The target was a HicA family toxin from Deinococcus, part of a type II toxin-antitoxin system. The site lay mostly on loops, with contributions from strands and a helix, and it was rich in arginine and histidine. The binder was an antibody Fv.

Target sequence: MPMMLMKLSIPTAHHFRKYLLDNGFELHPGRGKGDHEVWVHPEDHTRRVVLDAGRKTPKIGTFKQMLRTGRLNEADFRQA

Starting Fv: VH: EVKLVESEGGLVQPGSSMKFSCTASGFTFSNVNMAWVRQVPGKGLEWVANIYVENNSTDYLDSLKSRFIISRDNAKNILYLQMSSLKSEDTATYYCARLDKYGSMSYWGQGTTLTVSS VL: DIVMTQSQKFMSTSVGDRVSVTCKASQNVYNFLAWYQQKPGQSPKALIYSATNRFSGVPDRFTGSGSGTDFTLTINNVQSEDLAYFCQQDDQTPITFGGGTKLEIK

The predicted pose of the binder on its target:
């Protein structure tokens, strides 16, 4: 299936945490506000993801922003 | 020894374009995030843009992103800033800087001055 | 945008004194804060990263403290070359700097 026809599959917060761990991210001990978690990469602290732990699945715009701020690859979430 | 050297500055008219380069040495350039920061005489520092190792992704000060382009040539160890539609408010000394893993600007170039005046 | 405020633009001091330069963030920046020194006609020089850690080669007379929104750079034994100090947050883009604090040395 051509890459341009593959749909973006938005993960649950649970699956995204596993993805962050697999990509070497760590939960920042200071945490954000309320149910928000702040994840950073120990090799480059400018790679930063804010995850809403109170939400099962993020909206597409929020998800794309999370990938951008963590400098993570959108292609990892495209499946036929 | 880490070294960052900006290209020569200049005097240009409003509406003109200008491109600065910054030649880096003393470290593995392709493994490091880079930034441009500017300083208006007598005023504070203003962040312009970052370019990151991951796919050369970029972030810009919102007011500049339509007119300024940060880029890099990892084969030549050169950081660039392309500036278009220049305005008098873009008059400043421009610094290239190396970002460390903590988000601090650990090394700065000597600076290069852009003057935009009619 | 996170506003970084250095409330004192100028501070009068003498060689050998201890001075404290303050920086306040408009919201929590955790420990994502740096301090820089700038001498006249020179580019900024990095002093402190992550609020409290000195860069290599920075004398121990420079001490960073604080977290969250309130940060302090303490300079012991002020030298005649100690001129201007800026704070910087890197919690989020746009990266922002304080307006600077210039020491006036007697």
């Amino acid at each position: 299936m051509p890459m341009m026809l593959m749909k973006l599959s938005i993960p649950t917060a649970h699956h995204f945490r596993k993805y962050l761990l697999d990509n070497g991210f760590e939960l920042h001990p200071g945490r954000g506000k309320g149910d928000h978690e702040v994840w950073v990469h120990p090799e480059d602290h400018t790679r930063r993801v804010v995850l809403d732990a109170g939400r099962k699945t993020p909206k597409i715009g929020t998800f794309k922003q999370m990938l951008r701020t963590g400098r993570l690859n959108e292609a990892d979430f495209r499946q036929a | 020894e880490v070294k960052l050297v900006e290209s020569e500055g200049g005097l240009v008219q409003p509406g003109s374009s200008m491109k600065f380069s910054c030649t880096a040495s003393g470290f593995t350039f392709s493994n490091v995030n880079m930034a441009w920061v500017r300083q208006v005489p007598g005023k504070g520092l203003e962040w312009v843009a970052n370019i990151y190792v991951e796919n050369n992704s970029t972030d810009y000060l919102d007011s500049l992103k339509s007119r300024f382009i940060i880029s890099r040539d990892n084969a030549k160890n050169i950081l660039y800033l392309q500036m278009s539609s220049l305005k008098s408010e873009d008059t400043a000394t421009y610094y290239c800087a190396r970002l460390d893993k903590y988000g601090s600007m650990s090394y700065w170039g000597q600076g290069t001055t852009l003057t935009v005046s009619s | 945008d996170i506003v970084m405020t250095q409330s004192q633009k100028f501070m009068s001091t003498s060689v050998g004194d201890r001075v404290s330069v303050t920086c306040k963030a408009s919201q929590n920046v955790y420990n994502f804060l740096a301090w820089y020194q700038q001498k006249p006609g020179q580019s900024p020089k990095a002093l402190i990263y992550s609020a409290t850690n000195r860069f290599s080669g920075v004398p121990d007379r420079f001490t960073g403290s604080g977290s969250g929104t309130d940060f302090t750079l303490t300079i012991n034994n002020v030298q005649s070359e100690d001129l201007a100090y800026f704070c910087q947050q890197d919690d989020q883009t746009p990266i922002t700097f304080g307006g600077g604090t210039k020491l006036e040395i007697k």

All structures here were predicted, and every verdict on binding came from computed assessments of their interfaces, not from experiments. H: and L: mark the antibody's heavy and light chains, and unprefixed residues belong to the target. Numbering runs sequentially along each chain. Each step was compared with the parent, the best design up to that point.

In the starting model, CDR-H2 faced Arg47, Arg68 and Arg71, H:Asn33 hydrogen-bonded to Asp44, and CDR-H3 met Glu43 and His45. The light chain covered His28, the Gly30 to Gly32 stretch and Arg48.

## Step 1: H:Glu54Lys

H:Glu54Lys, in CDR-H2, ranked far lower than the parent. The glutamate had formed salt bridges with Arg47 and Arg71, although it also sat near the like charge of Asp44. The lysine variant could not be placed reliably on the target. A positive charge beside these arginines probably cost more than any attraction to Asp44 could repay.

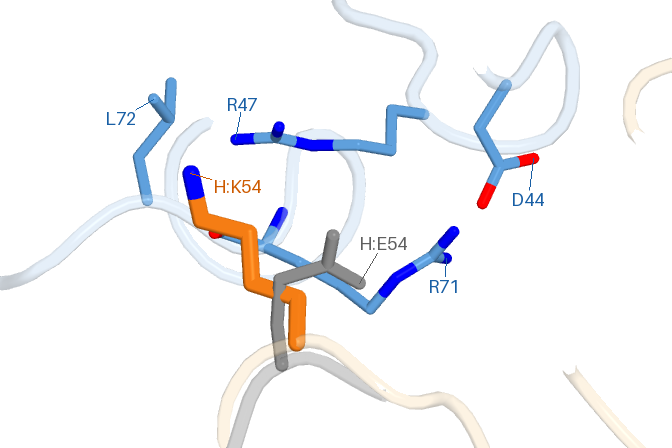
H:Glu54Lys overlaid on the parent's pose near Asp44, Arg47 and Arg71, with the old side chain gray, the new one orange and target residues blue. Throughout, dashed lines are the polar contacts of just the one model drawn; the discussion ignores those that don't recur across predictions.

## Step 2: H:Tyr52Asp and H:Glu54Leu

Combining H:Tyr52Asp with H:Glu54Leu was predicted to be severely damaging. The tyrosine had rested against Arg71, and the glutamate had paired with Arg47 and Arg71. With an aromatic face and a polar partner removed together, no trustworthy complex emerged, and the blame could not be divided.

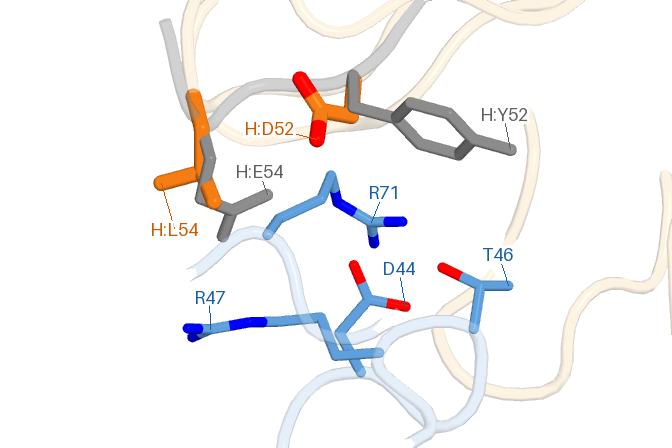
H:Tyr52Asp and H:Glu54Leu overlaid on the parent's pose, with Asp44, Thr46, Arg47 and Arg71.

## Step 3: H:Tyr52Asp and H:Ser57Gln

The variant carrying H:Tyr52Asp and H:Ser57Gln underperformed badly in silico. Both CDR-H2 positions had faced Arg71, the tyrosine closely and the serine only marginally. The binding mode was again unresolved. H:Tyr52Asp was a natural suspect, being shared with step 2, but the longer glutamine might also have crowded the arginine.

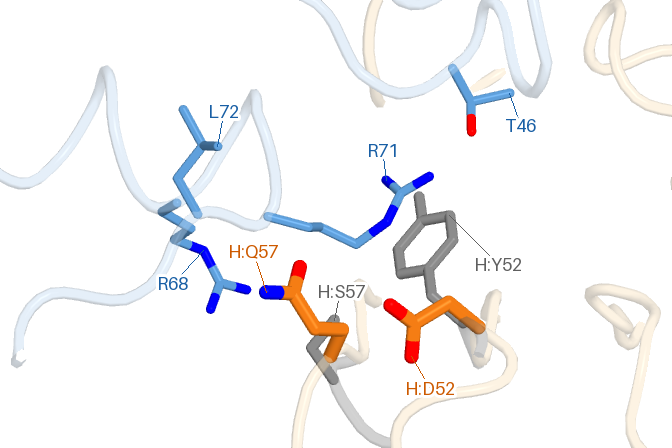
H:Tyr52Asp and H:Ser57Gln overlaid on the parent's pose, with Thr46, Arg68, Arg71 and Leu72.

## Step 4: H:Ser57Ala

H:Ser57Ala on its own was predicted to boost binding. Where the serine had only grazed Arg71, the alanine settled against it. Arginine has a hydrocarbon stem as well as a charged tip, and a methyl group plausibly suited that surface better than a hydroxyl with no partner. This variant became the parent.

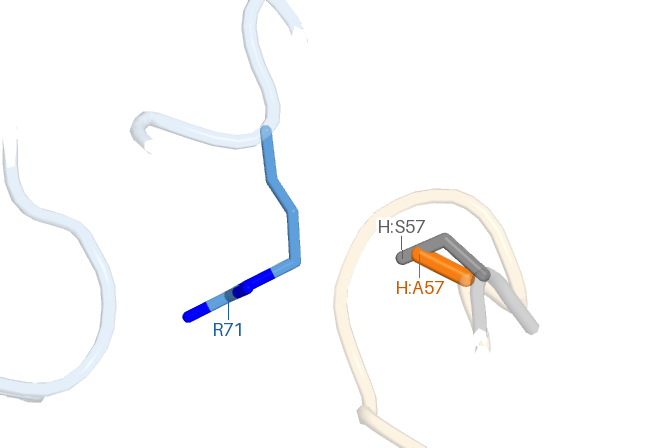
H:Ser57Ala beside Arg71.

## Step 5: H:Glu54Gln and L:Ile95Trp

Together, H:Glu54Gln and L:Ile95Trp outperformed the parent in silico. In that parent, H:Glu54 lay against Arg47 and Arg71 without its original salt bridges, yet was still close to Asp44. Glutamine kept the packing and removed the like-charge pairing. In CDR-L3, the isoleucine had made no consistent contact, whereas the larger tryptophan reached Thr46.

H:Tyr52 also gained contact with Thr46, and L:Asn28 hydrogen-bonded to the Arg31 backbone, while a salt bridge from L:Asp90 to Arg48 disappeared. Charge relief and better filling were both plausible contributors, but neither change was tested alone. Both were carried into the new parent.

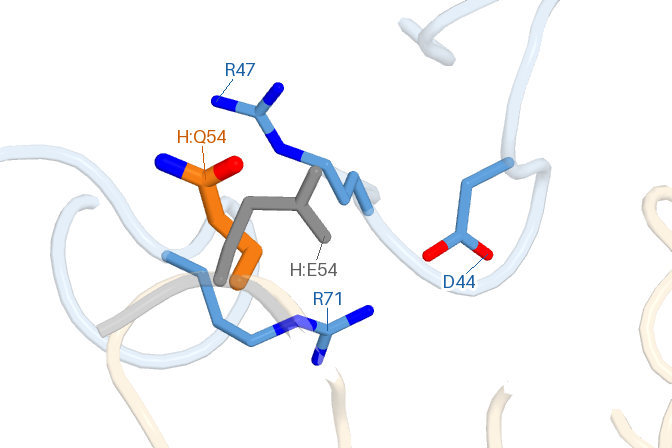
H:Glu54Gln with Asp44, Arg47 and Arg71.

## Step 6: H:Gln54Lys and L:Trp95Ile

H:Gln54Lys with the reversion L:Trp95Ile was expected to hurt considerably. The lysine still lay along Arg47 and Arg71, but it brought a positive charge close to Arg47, supporting the repulsion inferred in step 1. The isoleucine fell short of Thr46, and H:Tyr52 lost that contact too, hinting that the tryptophan helped hold this patch together. Either change could have contributed to the drop.

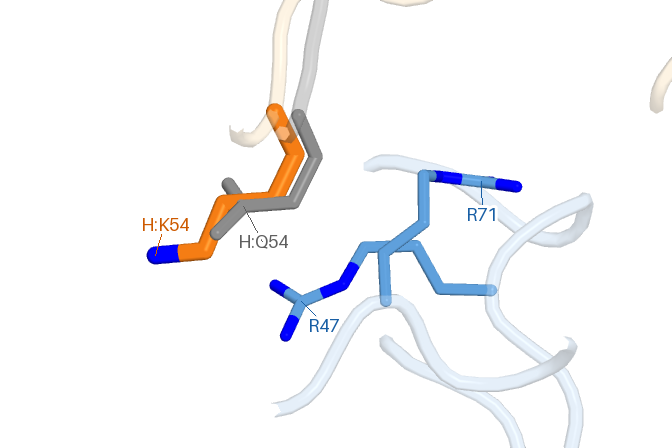
H:Gln54Lys with Arg47 and Arg71.

## Step 7: H:Gln54Trp and L:Phe32Lys

Pairing H:Gln54Trp with L:Phe32Lys gave a design that ranked far lower. L:Phe32, in CDR-L1, had nestled among His28, Val38, Val40 and Arg48. Lysine was chemically a poor match for valines next to an arginine, and tryptophan may have been too bulky for the glutamine's place by Arg47 and Arg71. Without a dependable model of the complex, both explanations remained conjecture.

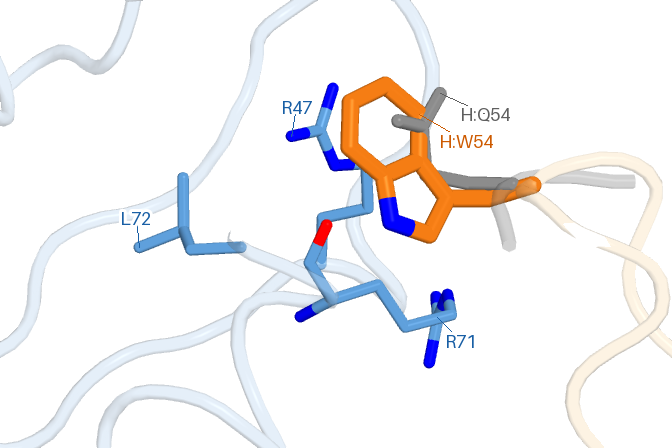
H:Gln54Trp overlaid on the parent's pose, with Arg47, Arg71 and Leu72.

## Step 8: H:Tyr52Asp

H:Tyr52Asp alone was predicted to diminish binding sharply. The ring had spanned Thr46 and Arg71, and without it the prediction found no convincing placement. An aspartate near an arginine can look attractive, but this position apparently needed a broad packing surface more than a charge. The same change might therefore have been enough to explain steps 2 and 3.

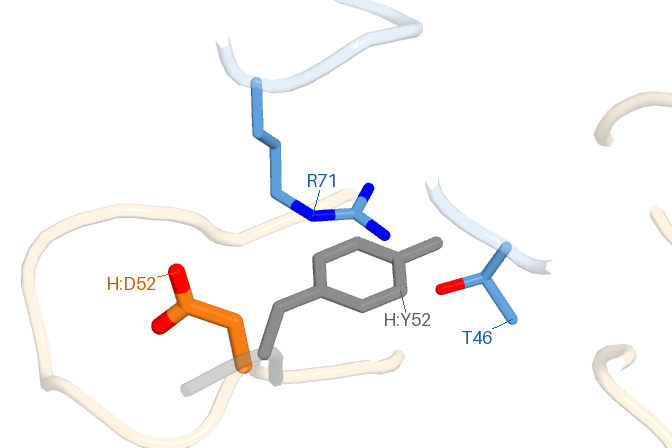
H:Tyr52Asp overlaid on the parent's pose, with Thr46 and Arg71.

## Step 9: H:Asn33Ala and H:Thr58Ser

H:Asn33Ala plus H:Thr58Ser underperformed by a wide margin in silico. The CDR-H1 asparagine had hydrogen-bonded to Asp44 and Thr46, which alanine's side chain could not do. H:Thr58 had made a backbone hydrogen bond to Arg68, whereas serine hardly reached it.

The H:Tyr52 contact with Thr46 also went, as did those of H:Asn55 and H:Ala57 with Arg71. L:Asp90 regained its salt bridge to Arg48, but that did not compensate. Trimming these side chains seemed to loosen the heavy chain's fit more widely.

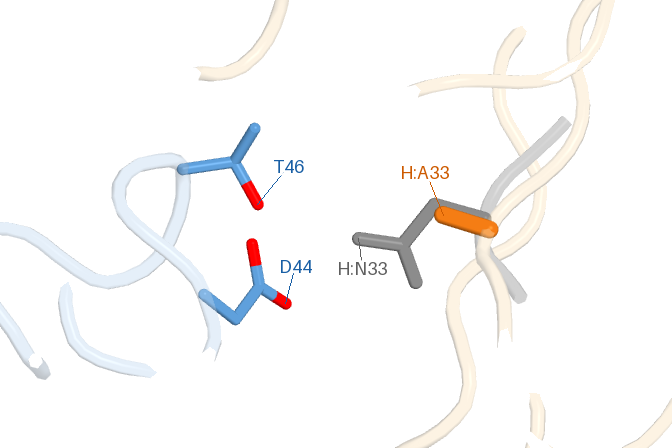
H:Asn33Ala with Asp44 and Thr46.

## Step 10: H:Asn33Trp and H:Asp59Thr

H:Asn33Trp and H:Asp59Thr were jointly predicted to be very damaging. One replaced the compact hydrogen-bonding partner of Asp44 and Thr46 with a large ring system. The other removed the charge behind the salt bridge from CDR-H2 to Arg68. The variant's position on the target was too uncertain to show whether crowding or lost polar contacts mattered more.

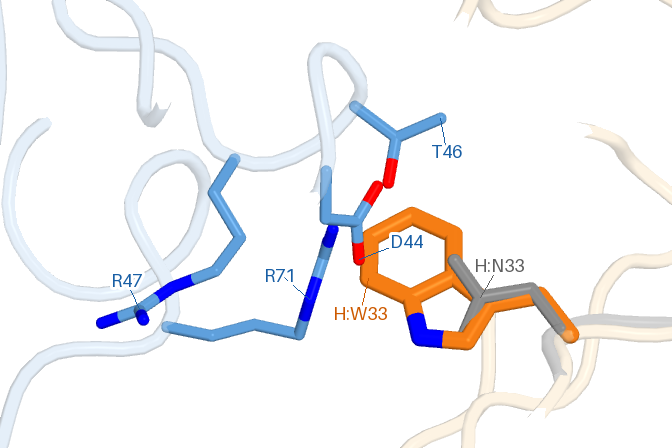
H:Asn33Trp overlaid on the parent's pose, with Asp44, Thr46, Arg47 and Arg71.

## Step 11: H:Asn55Gly and L:Asn31Ser

With H:Asn55Gly and L:Asn31Ser, the design ranked far lower. H:Asn55 had hydrogen-bonded to the Arg71 backbone, and L:Asn31 to His28. Glycine made no lasting contact, and the shorter serine only brushed the histidine.

Neighboring contacts were lost as well: H:Thr58 with Arg68, L:Asn28 with Arg31, and L:Tyr30 with Gly30. Each asparagine may have helped steady its own loop, though their effects were not separated.

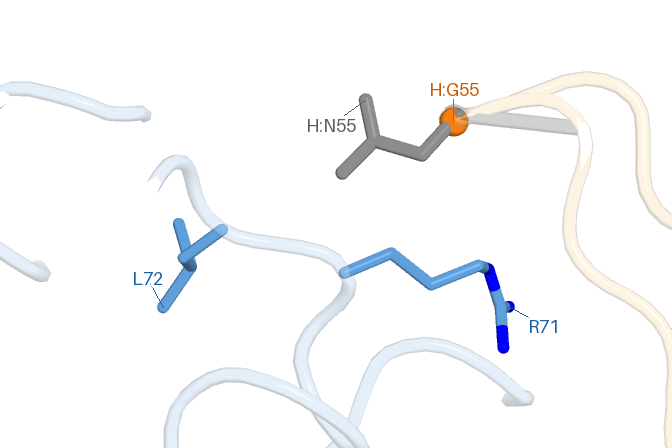
H:Asn55Gly with Arg71 and Leu72.

## Step 12: H:Asp59Tyr and H:Gly103Asn

H:Asp59Tyr together with H:Gly103Asn was expected to hurt a great deal. Tyrosine could not reproduce the aspartate's salt bridge to Arg68. In CDR-H3, the glycine had been just within reach of Thr46, so adding a side chain might have crowded the interface or strained the loop. No credible complex was available to distinguish these possibilities.

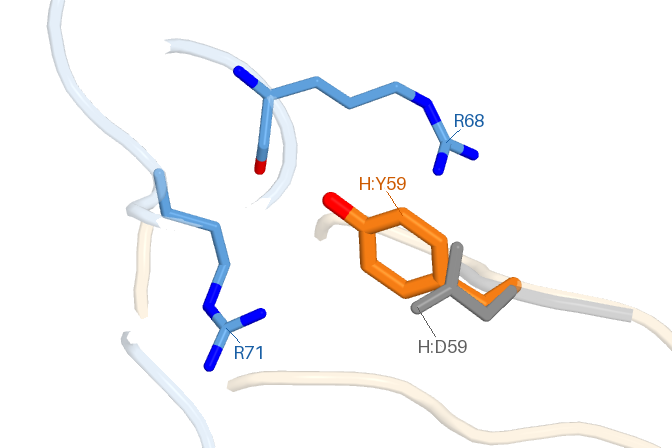
H:Asp59Tyr overlaid on the parent's pose, with Arg68 and Arg71.

## Step 13: H:Tyr52Trp

H:Tyr52Trp was predicted to diminish binding greatly. The local contacts did not explain this, since tryptophan lay against Thr46 and Arg71 just as tyrosine had. The losses appeared on the light chain: L:Asn28 with Arg31, L:Phe32 with Val40, and the backbone hydrogen bond between L:Asp91 and Arg48. The larger ring may have nudged the whole Fv out of register. As in step 9, the L:Asp90 salt bridge returned without rescuing the design.

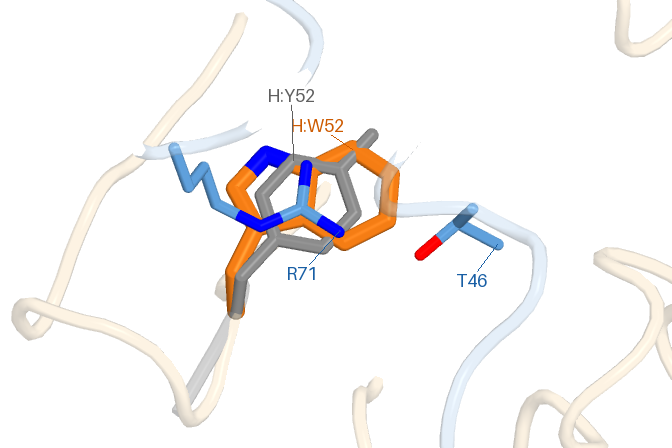
H:Tyr52Trp with Thr46 and Arg71.

## Step 14: H:Asn33Lys and H:Asp59Tyr

The combination of H:Asn33Lys and H:Asp59Tyr underperformed heavily in silico. The Fv adopted a different pose, giving up the links from these positions to Asp44, Thr46 and Arg68. The lysine instead lay against Gly30 and hydrogen-bonded to the backbones of Gly32, Gly34 and His36, while the tyrosine met Pro29. These contacts belonged to a less favored arrangement, so they were no evidence that either change suited the original one.

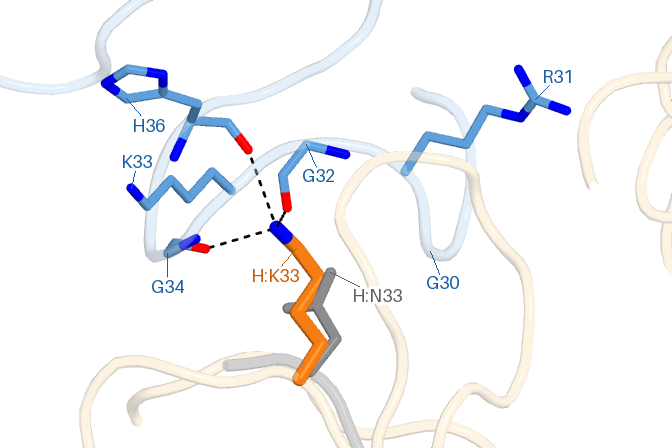
H:Asn33Lys with the old binder overlaid on the new pose, near Gly30, Gly32, Gly34 and His36.

## Step 15: H:Tyr52Leu and H:Gln54Glu

H:Tyr52Leu with H:Gln54Glu ranked far below the parent. The tyrosine had covered Thr46 and Arg71, and the glutamine Arg47 and Arg71, but the variant yielded no reliable arrangement. Glutamate had been compatible with the pose in earlier parents, so suspicion fell mainly on leucine, which is hydrophobic but lacks a flat ring. Renewed repulsion from Asp44 could also have contributed.

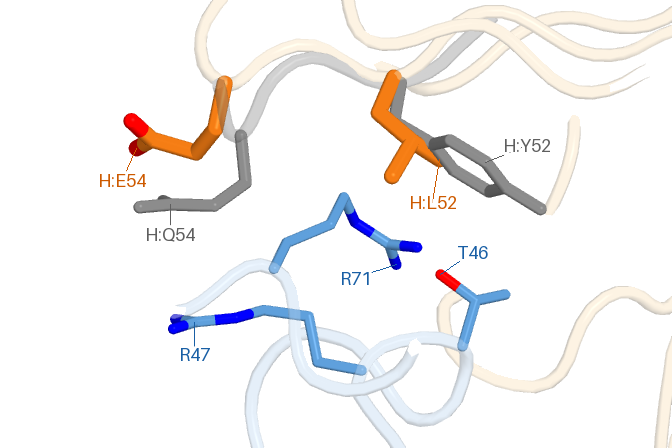
H:Tyr52Leu and H:Gln54Glu overlaid on the parent's pose, with Thr46, Arg47 and Arg71.

## Step 16: H:Tyr102Gln

H:Tyr102Gln, in CDR-H3, was expected to hurt, though less severely than the other setbacks. The tyrosine had leaned on His45, which glutamine scarcely contacted, and L:Tyr30 also lost its contact with Gly30. A flexible amide was probably a poor substitute for a ring against the histidine.

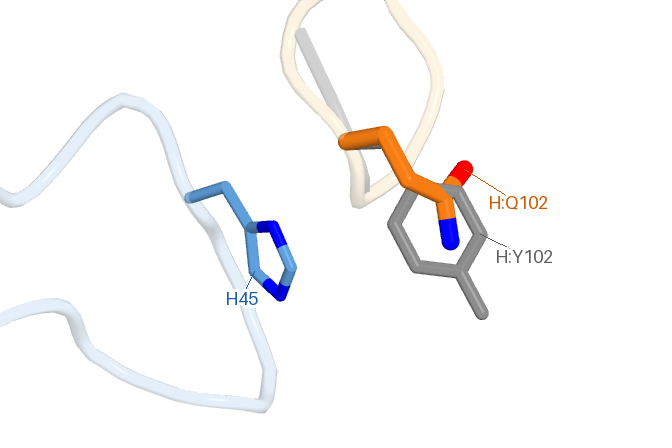
H:Tyr102Gln beside His45.

## What the predictions favored

The best design overall came from step 5 and carried H:Glu54Gln, H:Ser57Ala and L:Ile95Trp. It ranked far higher than the start, although its predicted interface was only moderately confident.

Final Fv: VH: EVKLVESEGGLVQPGSSMKFSCTASGFTFSNVNMAWVRQVPGKGLEWVANIYVQNNATDYLDSLKSRFIISRDNAKNILYLQMSSLKSEDTATYYCARLDKYGSMSYWGQGTTLTVSS VL: DIVMTQSQKFMSTSVGDRVSVTCKASQNVYNFLAWYQQKPGQSPKALIYSATNRFSGVPDRFTGSGSGTDFTLTINNVQSEDLAYFCQQDDQTPWTFGGGTKLEIK

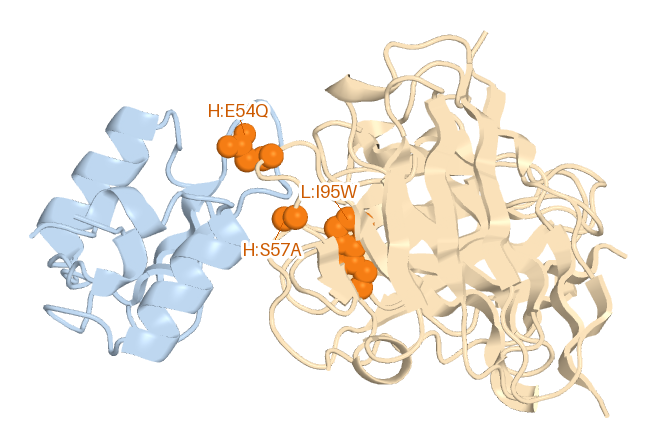
The final complex, with the target pale blue, the binder pale orange and the side chains that differ from the start as orange spheres.

Around Arg47, Arg71 and Thr46, the predictions favored close packing: tyrosine specifically at H:52, a small nonpolar alanine at H:57, and neutral glutamine at H:54 together with tryptophan at L:95. They also favored an aromatic ring at H:102 against His45.

The evidence for the remaining positions came from paired changes or modelled contacts, so it was less direct. It supported an acid at H:59 for Arg68, threonine at H:58, and hydrogen-bonding asparagines at H:33, H:55 and L:31. On the light chain, the preferred model kept L:Phe32 on the His28, Val38 and Val40 patch, L:Tyr30 over the Gly30 to Gly32 loop, and L:Asp91 paired with Arg48.

The predictions argued against lysine at H:54, any of the tested replacements for H:Tyr52, and shortening or greatly enlarging the polar anchors. Despite the site's arginines, adding acids was no dependable route to better predicted binding, and an extra salt bridge did not make up for a poorer fit elsewhere.